# Reading a nanobody interface with a galectin-3-like protein

The target is galectin-3-like isoform X1 from Rhinatrema bivittatum, possibly a single domain of it: MADVQRSEYRKPLNLFMDHRIKITVVGELLVNSNRFSINLVKDDKNTALHFNPRIRDSRTIVCNTKIDGVWGQEEKQEDNVPFTSGQKFKIDIECEEDYFKVYVDGKHVVTYKARYKPMSDINFLTVTGDFTVTQASISRKY

The starting binder is a nanobody (VHH) of 112 residues: EVQLVESGGGLVQAGGSLRLSCVASGIGANLEFMAWYRQPPGNERDWVATIFDDRTRYADSVKGRFTVSRDNAKNTLYLQMNSLEPEDTATYYCWDFNRDIWGQGTLVTVSS

Folding the sequences together gives this model.
């Protein structure tokens, strides 16, 4: 979901993104949730990763990238959408040299090719939609 | 349970230097991902510098004049401020990224 619902979580990353970084978001889906997104963002016009689980309407995960205000081709996944309204989740985004790998509660869900380079330009983590963030952290994978 | 306390602020003439400290206390305190922000009078907080592991980043307005560092044995984050200008006048805060906690700030006033 690109639209902001009532809550928008925003945390600066201060340009420390590279291929050795893991981002962890812990939180809870609202009861009767429809969709949420986790975004790795340079600015208003540039989103390196838009990770958008859609739960109620189509049970899909949509990933995309925005460059200079223009969204690219959506990448959709329908056969592994491990999200249930009202439950808590730990979501890990592991940065690889050319990919983002997303895990939910330790299980792989998505591998998404990075279209936006350099990854070090990513400034913010945002979370929008029907997901309440309780913790967001950044660490090295190794 | 982790708390951050800044100190070292004060009045200094333009061209002078100050060293700010941020002491982290509490169980599990560490300084792996920390930042300095400042809030000029009547304005919003602005990012100054960040340290993450062995890497540092600085706002353009302070590059070459400010240096962030830390002493893990003392759980203390430092901001060395050199060649101070009146525009550096602000309350300076340290911030722990992963715990999302702030100190209460230390005031720096740079006079002409």
């Amino acid at each position: 979901m690109a639209d902001v619902q009532r809550s928008e979580y925003r945390k600066p990353l201060n340009l420390f993104m590279d291929h050795r970084i893991k981002i962890t978001v812990v939180g809870e889906l609202l009861v009767n949730s429809n969709r949420f997104s986790i975004n790795l963002v340079k600015d208003d016009k540039n989103t390196a990763l838009h990770f958008n689980p859609r739960i109620r309407d189509s049970r899909t995960i949509v990933c995309n990238t925005k460059i200079d205000g223009v969204w690219g081709q959506e990448e959709k996944q329908e056969d592994n959408v491990p999200f249930t309204s009202g439950q808590k989740f730990k979501i890990d985004i592991e940065c690889e040299e050319d990919y983002f790998k997303v895990y939910v509660d330790g299980k792989h869900v998505v591998t998404y090719k990075a279209r936006y380079k350099p990854m070090s330009d990513i400034n913010f983590l945002t979370v929008t939609g029907d997901f309440t963030v309780t913790q967001a952290s950044i660490s090295r994978k190794y | 349970e982790v708390q951050l306390v800044e100190s070292g602020g004060g009045l200094v003439q333009a061209g002078g230097s100050l060293r700010l400290s941020c002491v982290a206390s509490g169980i599990g305190a560490n300084l792996e991902f920390m930042a300095w922000y400042r809030q000029p009078p009547g304005n919003e907080r602005d990012w100054v510098a960040t340290i993450f592991d062995d890497r540092t980043r600085y706002a353009d307005s302070v590059k070459g004049r400010f240096t962030v560092s830390r002493d893990n044995a003392k759980n203390t984050l430092y901001l060395q401020m050199n060649s101070l200008e009146p525009e550096d006048t602000a309350t300076y805060y340290c911030w722990d990224f992963n715990r999302d906690i702030w100190g209460q700030g230390t005031l720096v006033t740079v006079s002409s």

The site combines target strand residues K11, P12, I21, N123 and A136 to R140 with loop residues L13 to D18, R20, D121 and I122. Numbering runs sequentially along each chain, without an antibody scheme. Every structure here, and every gain, loss or tie, is computed rather than measured.

## F97Y

The first candidate adds a hydroxyl to binder F97 in CDR3. The starting design cannot be placed reliably on the target, so F97 has no assignable contacts. The predicted hold on the target is tighter, and this becomes the best design so far.

Y97 lies against target K11 and I138, and its backbone hydrogen-bonds to K11. Its side chain also bonds to the P12 backbone, suggesting that the hydroxyl helps anchor the loop.

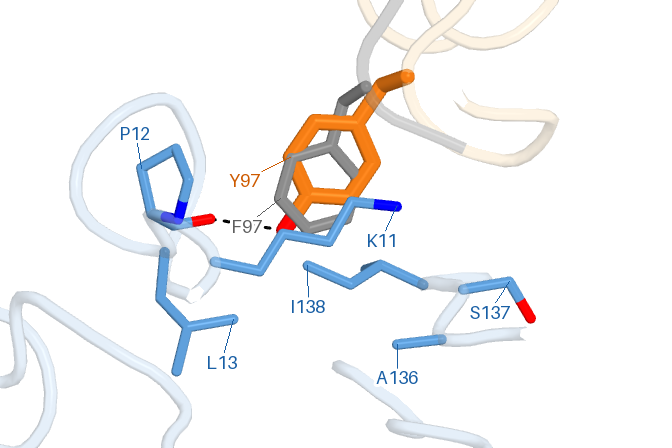
F97Y near target K11, P12 and I138, with the old side chain gray, the new one orange and target residues blue. Only one of the repeated predictions is pictured each time, with dashes for its possible hydrogen bonds; the description keeps to bonds found in a majority of the models.

## F33S

Binder F33, in CDR1, rests against target F16 and I138. Following its substitution by serine, the complex shows essentially unchanged predicted binding, and F33 stays.

The small serine only grazes those residues, so the ring's contacts apparently contribute little here.

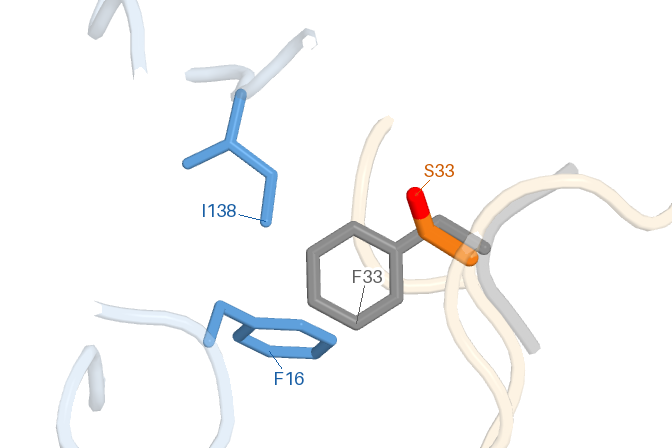
F33S beside target F16 and I138.

## R57M

Binder R57, in CDR2, touches target L15 and hydrogen-bonds to the backbone of N14 and L15. With methionine installed, the candidate is predicted to be a far inferior binder and is dropped.

It has no dependable placement. Methionine is long and flexible but lacks arginine's hydrogen-bond donors, which probably secure this loop.

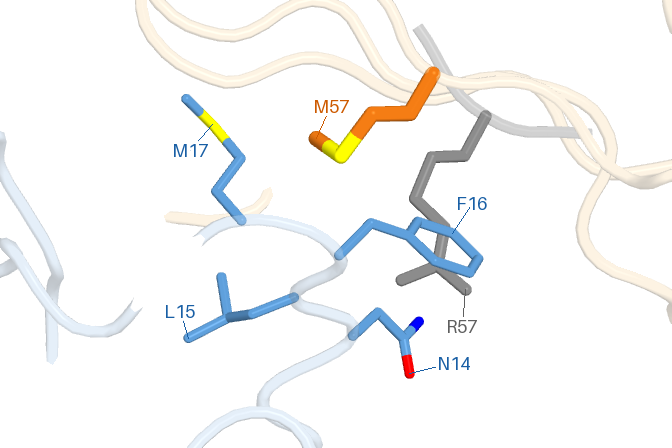
R57M by target N14, L15 and F16.

## F33I, I51W and D53Y

Consider three substitutions together. Binder F33 contacts target F16 and I138, while in CDR2, I51 brushes F16 and D53 lies against R140. Predicted affinity rises, and all three are carried forward.

I33 keeps the partners of F33, Y53 still meets R140, and W51 makes no lasting target contact. These contacts do not explain the gain, and no single substitution can take credit.

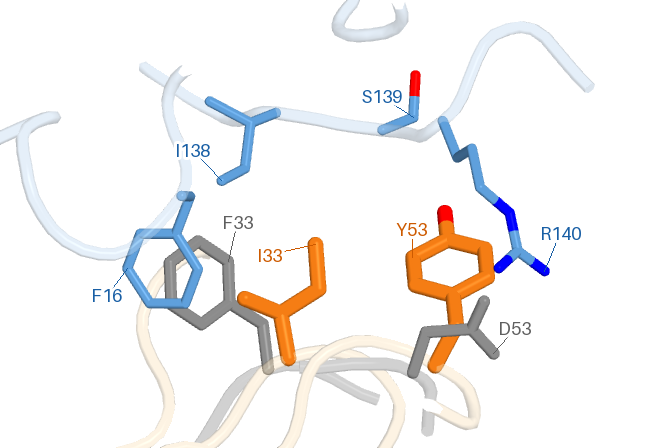
F33I and D53Y with target F16, I138 and R140.

## Y53N

The next change exchanges binder Y53, which leans on target R140, for asparagine. The modelled grip is looser, so tyrosine stays.

N53 still reaches R140, but a small polar amide presumably offers less nonpolar surface to the arginine's long side chain.

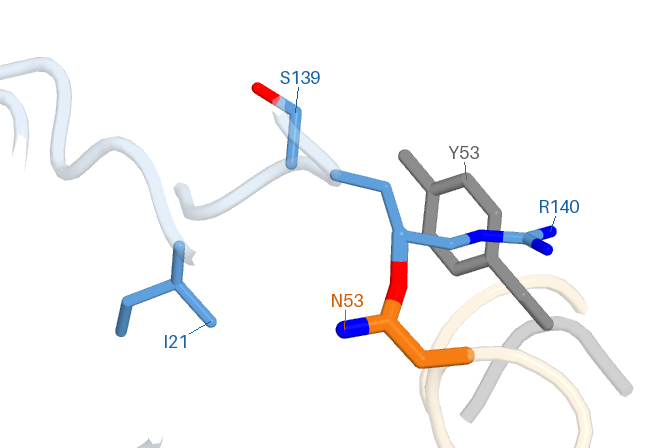
Y53N near target S139 and R140.

## Y97F

Binder Y97 now contacts target K11, P12, F16 and I138, with hydrogen bonds to K11 and the P12 backbone. Following reversion to phenylalanine, predicted binding is impaired, and Y97 is retained.

F97 keeps the backbone bond to K11 and touches K11, L13, F16, S137 and I138, while binder F52 picks up target I21. The P12 contact and bond are gone, however, which supports a role for the hydroxyl.

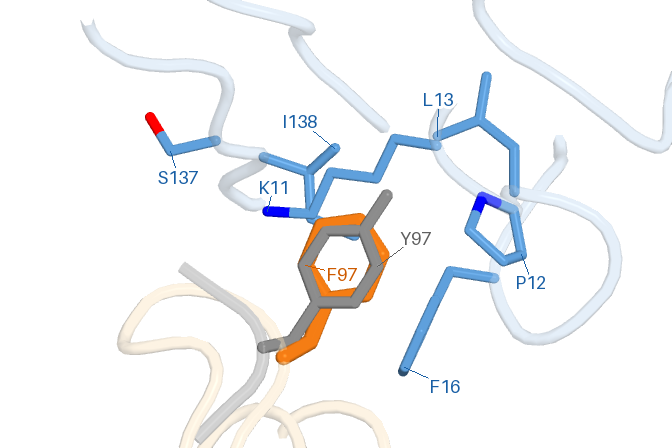
Y97F among target K11, P12, L13, F16 and I138.

## Y53E

Glutamate puts a negative charge where binder Y53 meets target R140. The result is expected to be an inferior binder and is set aside.

E53 touches R140 and forms a salt bridge with it. An exposed charge pair must compete with water, and this one probably fails to repay the loss of the ring's surface.

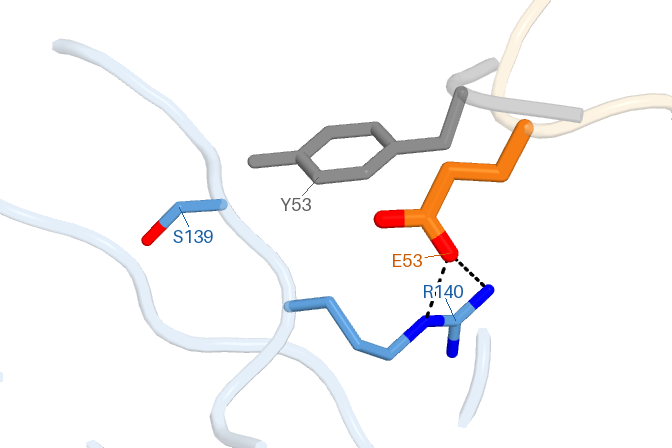
Y53E beside target S139 and R140.

## N98Q

Consider lengthening binder N98, in CDR3, by one methylene. Asparagine sits against target S137 and hydrogen-bonds to the I138 backbone. Predicted affinity drops sharply, so N98 remains.

Q98 merely skims K11 and S137, and the bond is lost. The amide apparently needs the shorter reach to meet the strand.

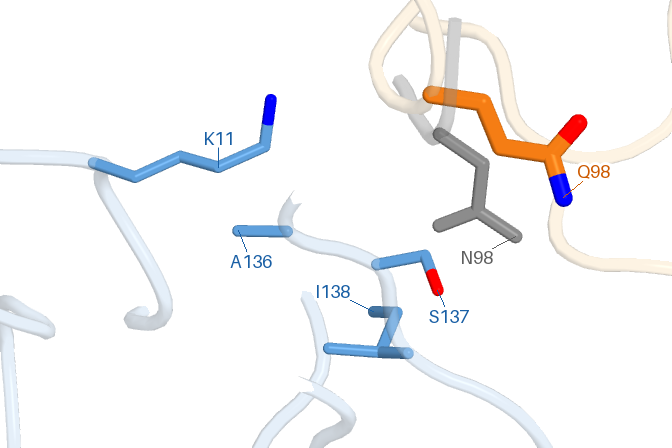
N98Q near target K11, S137 and I138.

## Y97I

Isoleucine replaces binder Y97, which spans target K11, P12, F16 and I138 and bonds to K11 and P12. The computed hold is much looser, and the candidate is discarded.

Only the backbone bond to K11 survives. Hydrophobicity alone seems insufficient, since a short branched chain cannot cover the same surface as the ring.

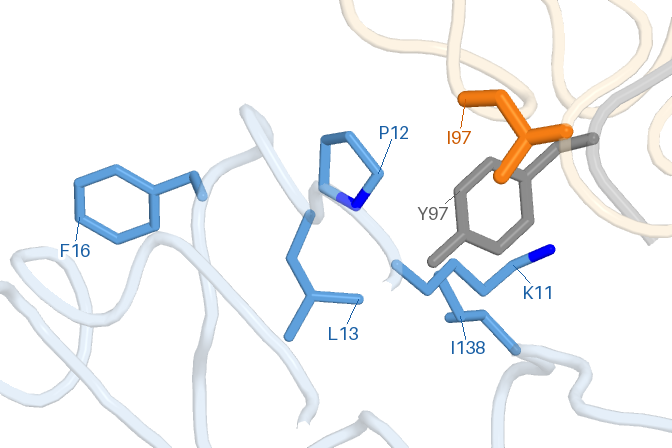
Y97I with target K11, P12, F16 and I138.

## I33F, Y97M and N98H

This candidate alters binder I33, which touches target F16 and I138, along with Y97 and N98, which hydrogen-bond to K11, P12 and I138 between them. Following these substitutions, predicted binding is severely impaired, and none is kept.

No reliable complex emerges. Losing both CDR3 side chains is a plausible cause, but the three effects cannot be separated.

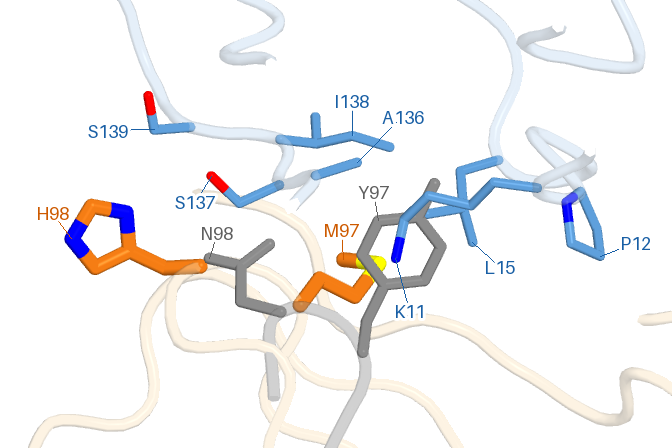
Y97M and N98H near target K11, P12, S137 and I138.

## T50Q, R57Y and N98V

In CDR2, binder T50 contacts target F16, and R57 at this stage only brushes L15. N98 touches S137 and bonds to the I138 backbone. With all three replaced, the model predicts a far inferior binder, which is rejected.

Its position on the target is uncertain. Valine cannot make the side-chain bond of N98, though the other substitutions may contribute too.

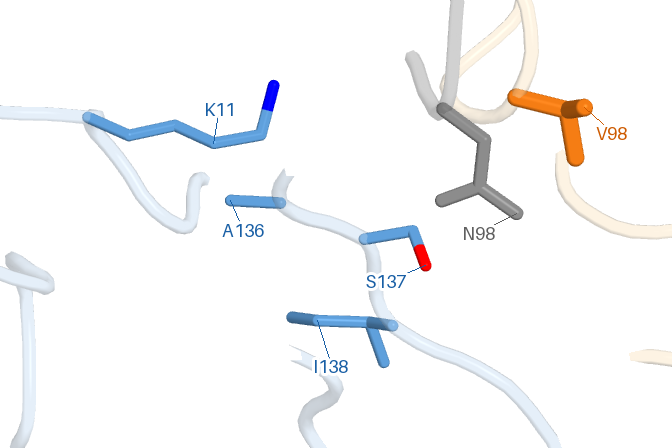
N98V beside target S137 and I138.

## Y53L

Consider leucine in place of binder Y53, whose ring lies against target R140. Predicted affinity is raised, making this the best design so far.

L53 touches both R20 and R140, and the binder shifts. Its framework residue W47 meets target N14, T50 bonds to the N14 backbone, and F52 trades F16 for I21. Binder Y97 loses contact with P12. Leucine probably suits the nonpolar stems of the two arginines, although the gain may come from the whole rearrangement.

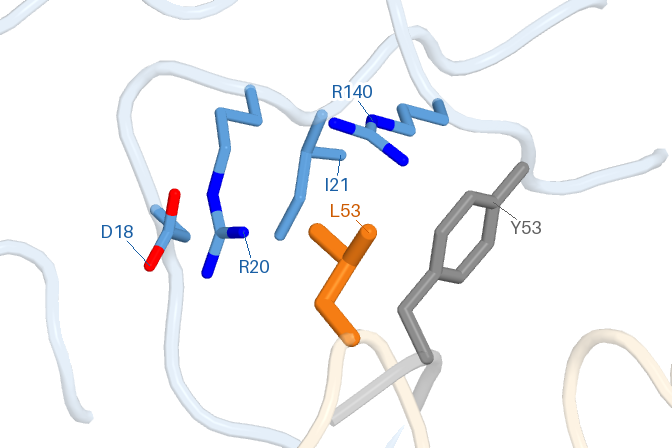
Y53L near target R20, I21 and R140, with the old binder laid onto the new pose.

## R57I

Binder R57 now lies along target N14, L15 and F16, hydrogen-bonding to N123 and the I122 backbone. Changing it to isoleucine greatly loosens the predicted hold, so arginine stays.

I57 touches only L15. Binder F52 loses target S139, and Y97 loses L13 and S137 while regaining P12. As with methionine, a nonpolar side chain seems unable to replace arginine's hydrogen bonds.

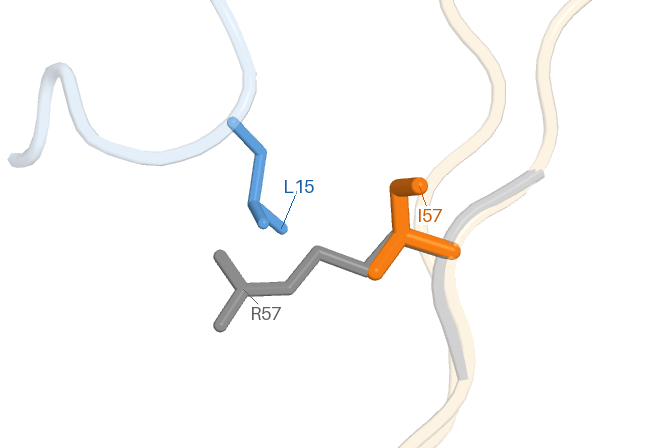
R57I beside target L15, with the old binder laid onto the new pose.

## Y97G

Glycine removes the side chain of binder Y97, which covers target K11, L13, S137 and I138 while its backbone bonds to K11. Following this substitution, modelled binding is much impaired, and Y97 is kept.

The binder moves, and G97 makes a backbone-to-backbone bond with I138. Binder Y37 engages target P12 and I33 reaches S139, but F52 loses I138 and S139, and R57 loses N14. The new contacts apparently cannot compensate for the missing ring.

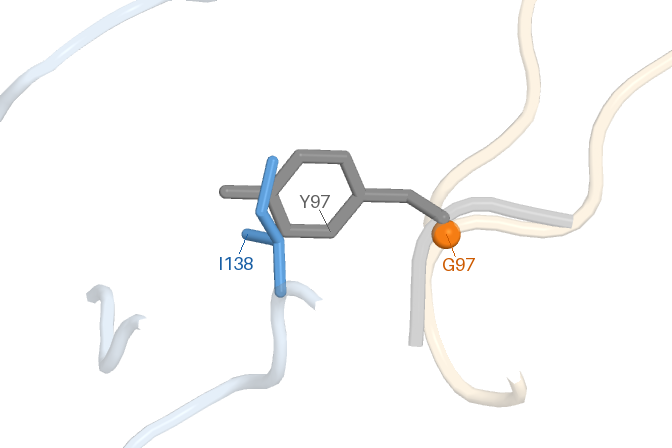
Y97G by target I138, with the old binder laid onto the new pose.

## E32R

Binder E32, in CDR1, has only glancing contact with target I138. With arginine installed, the candidate is predicted to be a far inferior binder and is not adopted.

It cannot be positioned reliably, a result that so light a contact does not explain. Repulsion from target R140 or a disturbed CDR1 shape are possibilities.

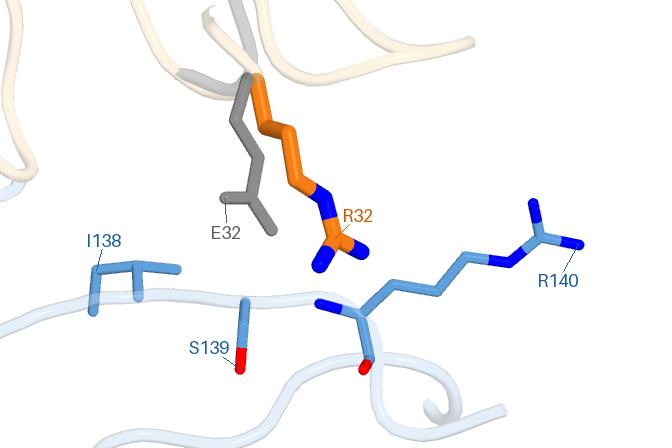
E32R near target I138, S139 and R140, with the variant laid onto the earlier design's pose.

## L53H

Consider histidine at binder L53, which contacts target R20 and R140. Predicted affinity falls steeply, so leucine remains.

H53 hardly reaches R140. Binder D54 gains a salt bridge to R140, T50 meets L15, and R55 bonds to the F16 backbone. However, F52 loses S139, and R57 loses N14 and its bond to N123. Like asparagine and glutamate, histidine may be too polar here.

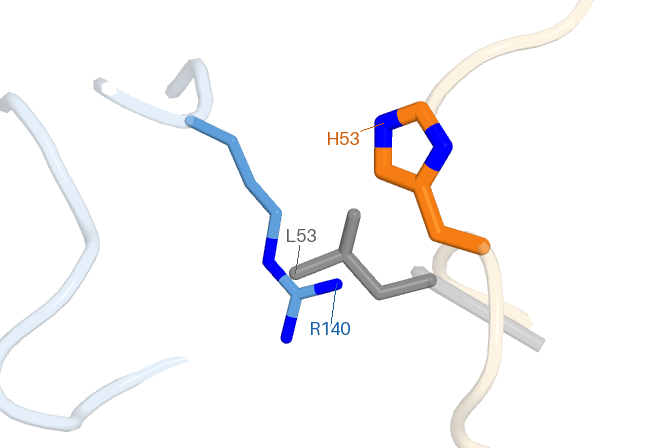
L53H beside target R140, with the old binder laid onto the new pose.

## What the target asks of a binder

The best design overall carries F33I, I51W, D53L and F97Y: EVQLVESGGGLVQAGGSLRLSCVASGIGANLEIMAWYRQPPGNERDWVATWFLDRTRYADSVKGRFTVSRDNAKNTLYLQMNSLEPEDTATYYCWDYNRDIWGQGTLVTVSS

It is predicted to bind far better than the start, with moderate confidence in the modelled interface.

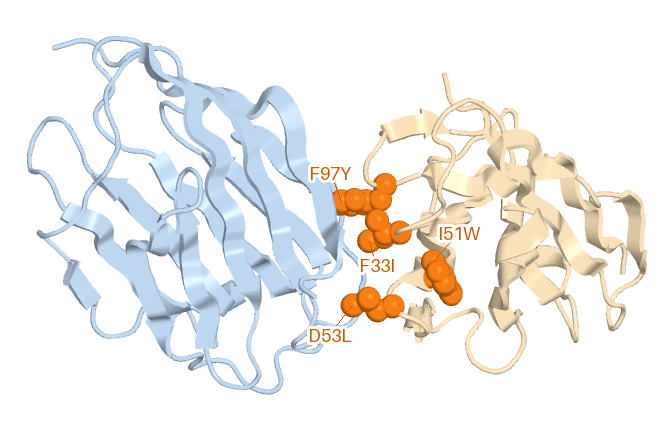
The final complex, with the target pale blue, the binder pale orange and side chains that differ from the start as orange spheres.

In CDR3, the predictions favor tyrosine at binder position 97, covering target K11, L13, S137 and I138, and asparagine at 98, with the reach to bond to the I138 backbone. In CDR2, they favor leucine at 53 against target R20 and R140, and arginine at 57, bonding to I122 and N123.

Binder F52 contacts target L15, I21, I138 and S139, R55 forms a salt bridge with D18, and W95 meets K11 and P12, but none of these is varied. Position 33 appears more tolerant, and the contribution of W51 is unresolved.

The predictions argue against removing the ring or hydroxyl at 97, lengthening 98, making 57 nonpolar or placing arginine at 32. They also disfavor asparagine, histidine and glutamate at 53, even though glutamate offers a salt bridge.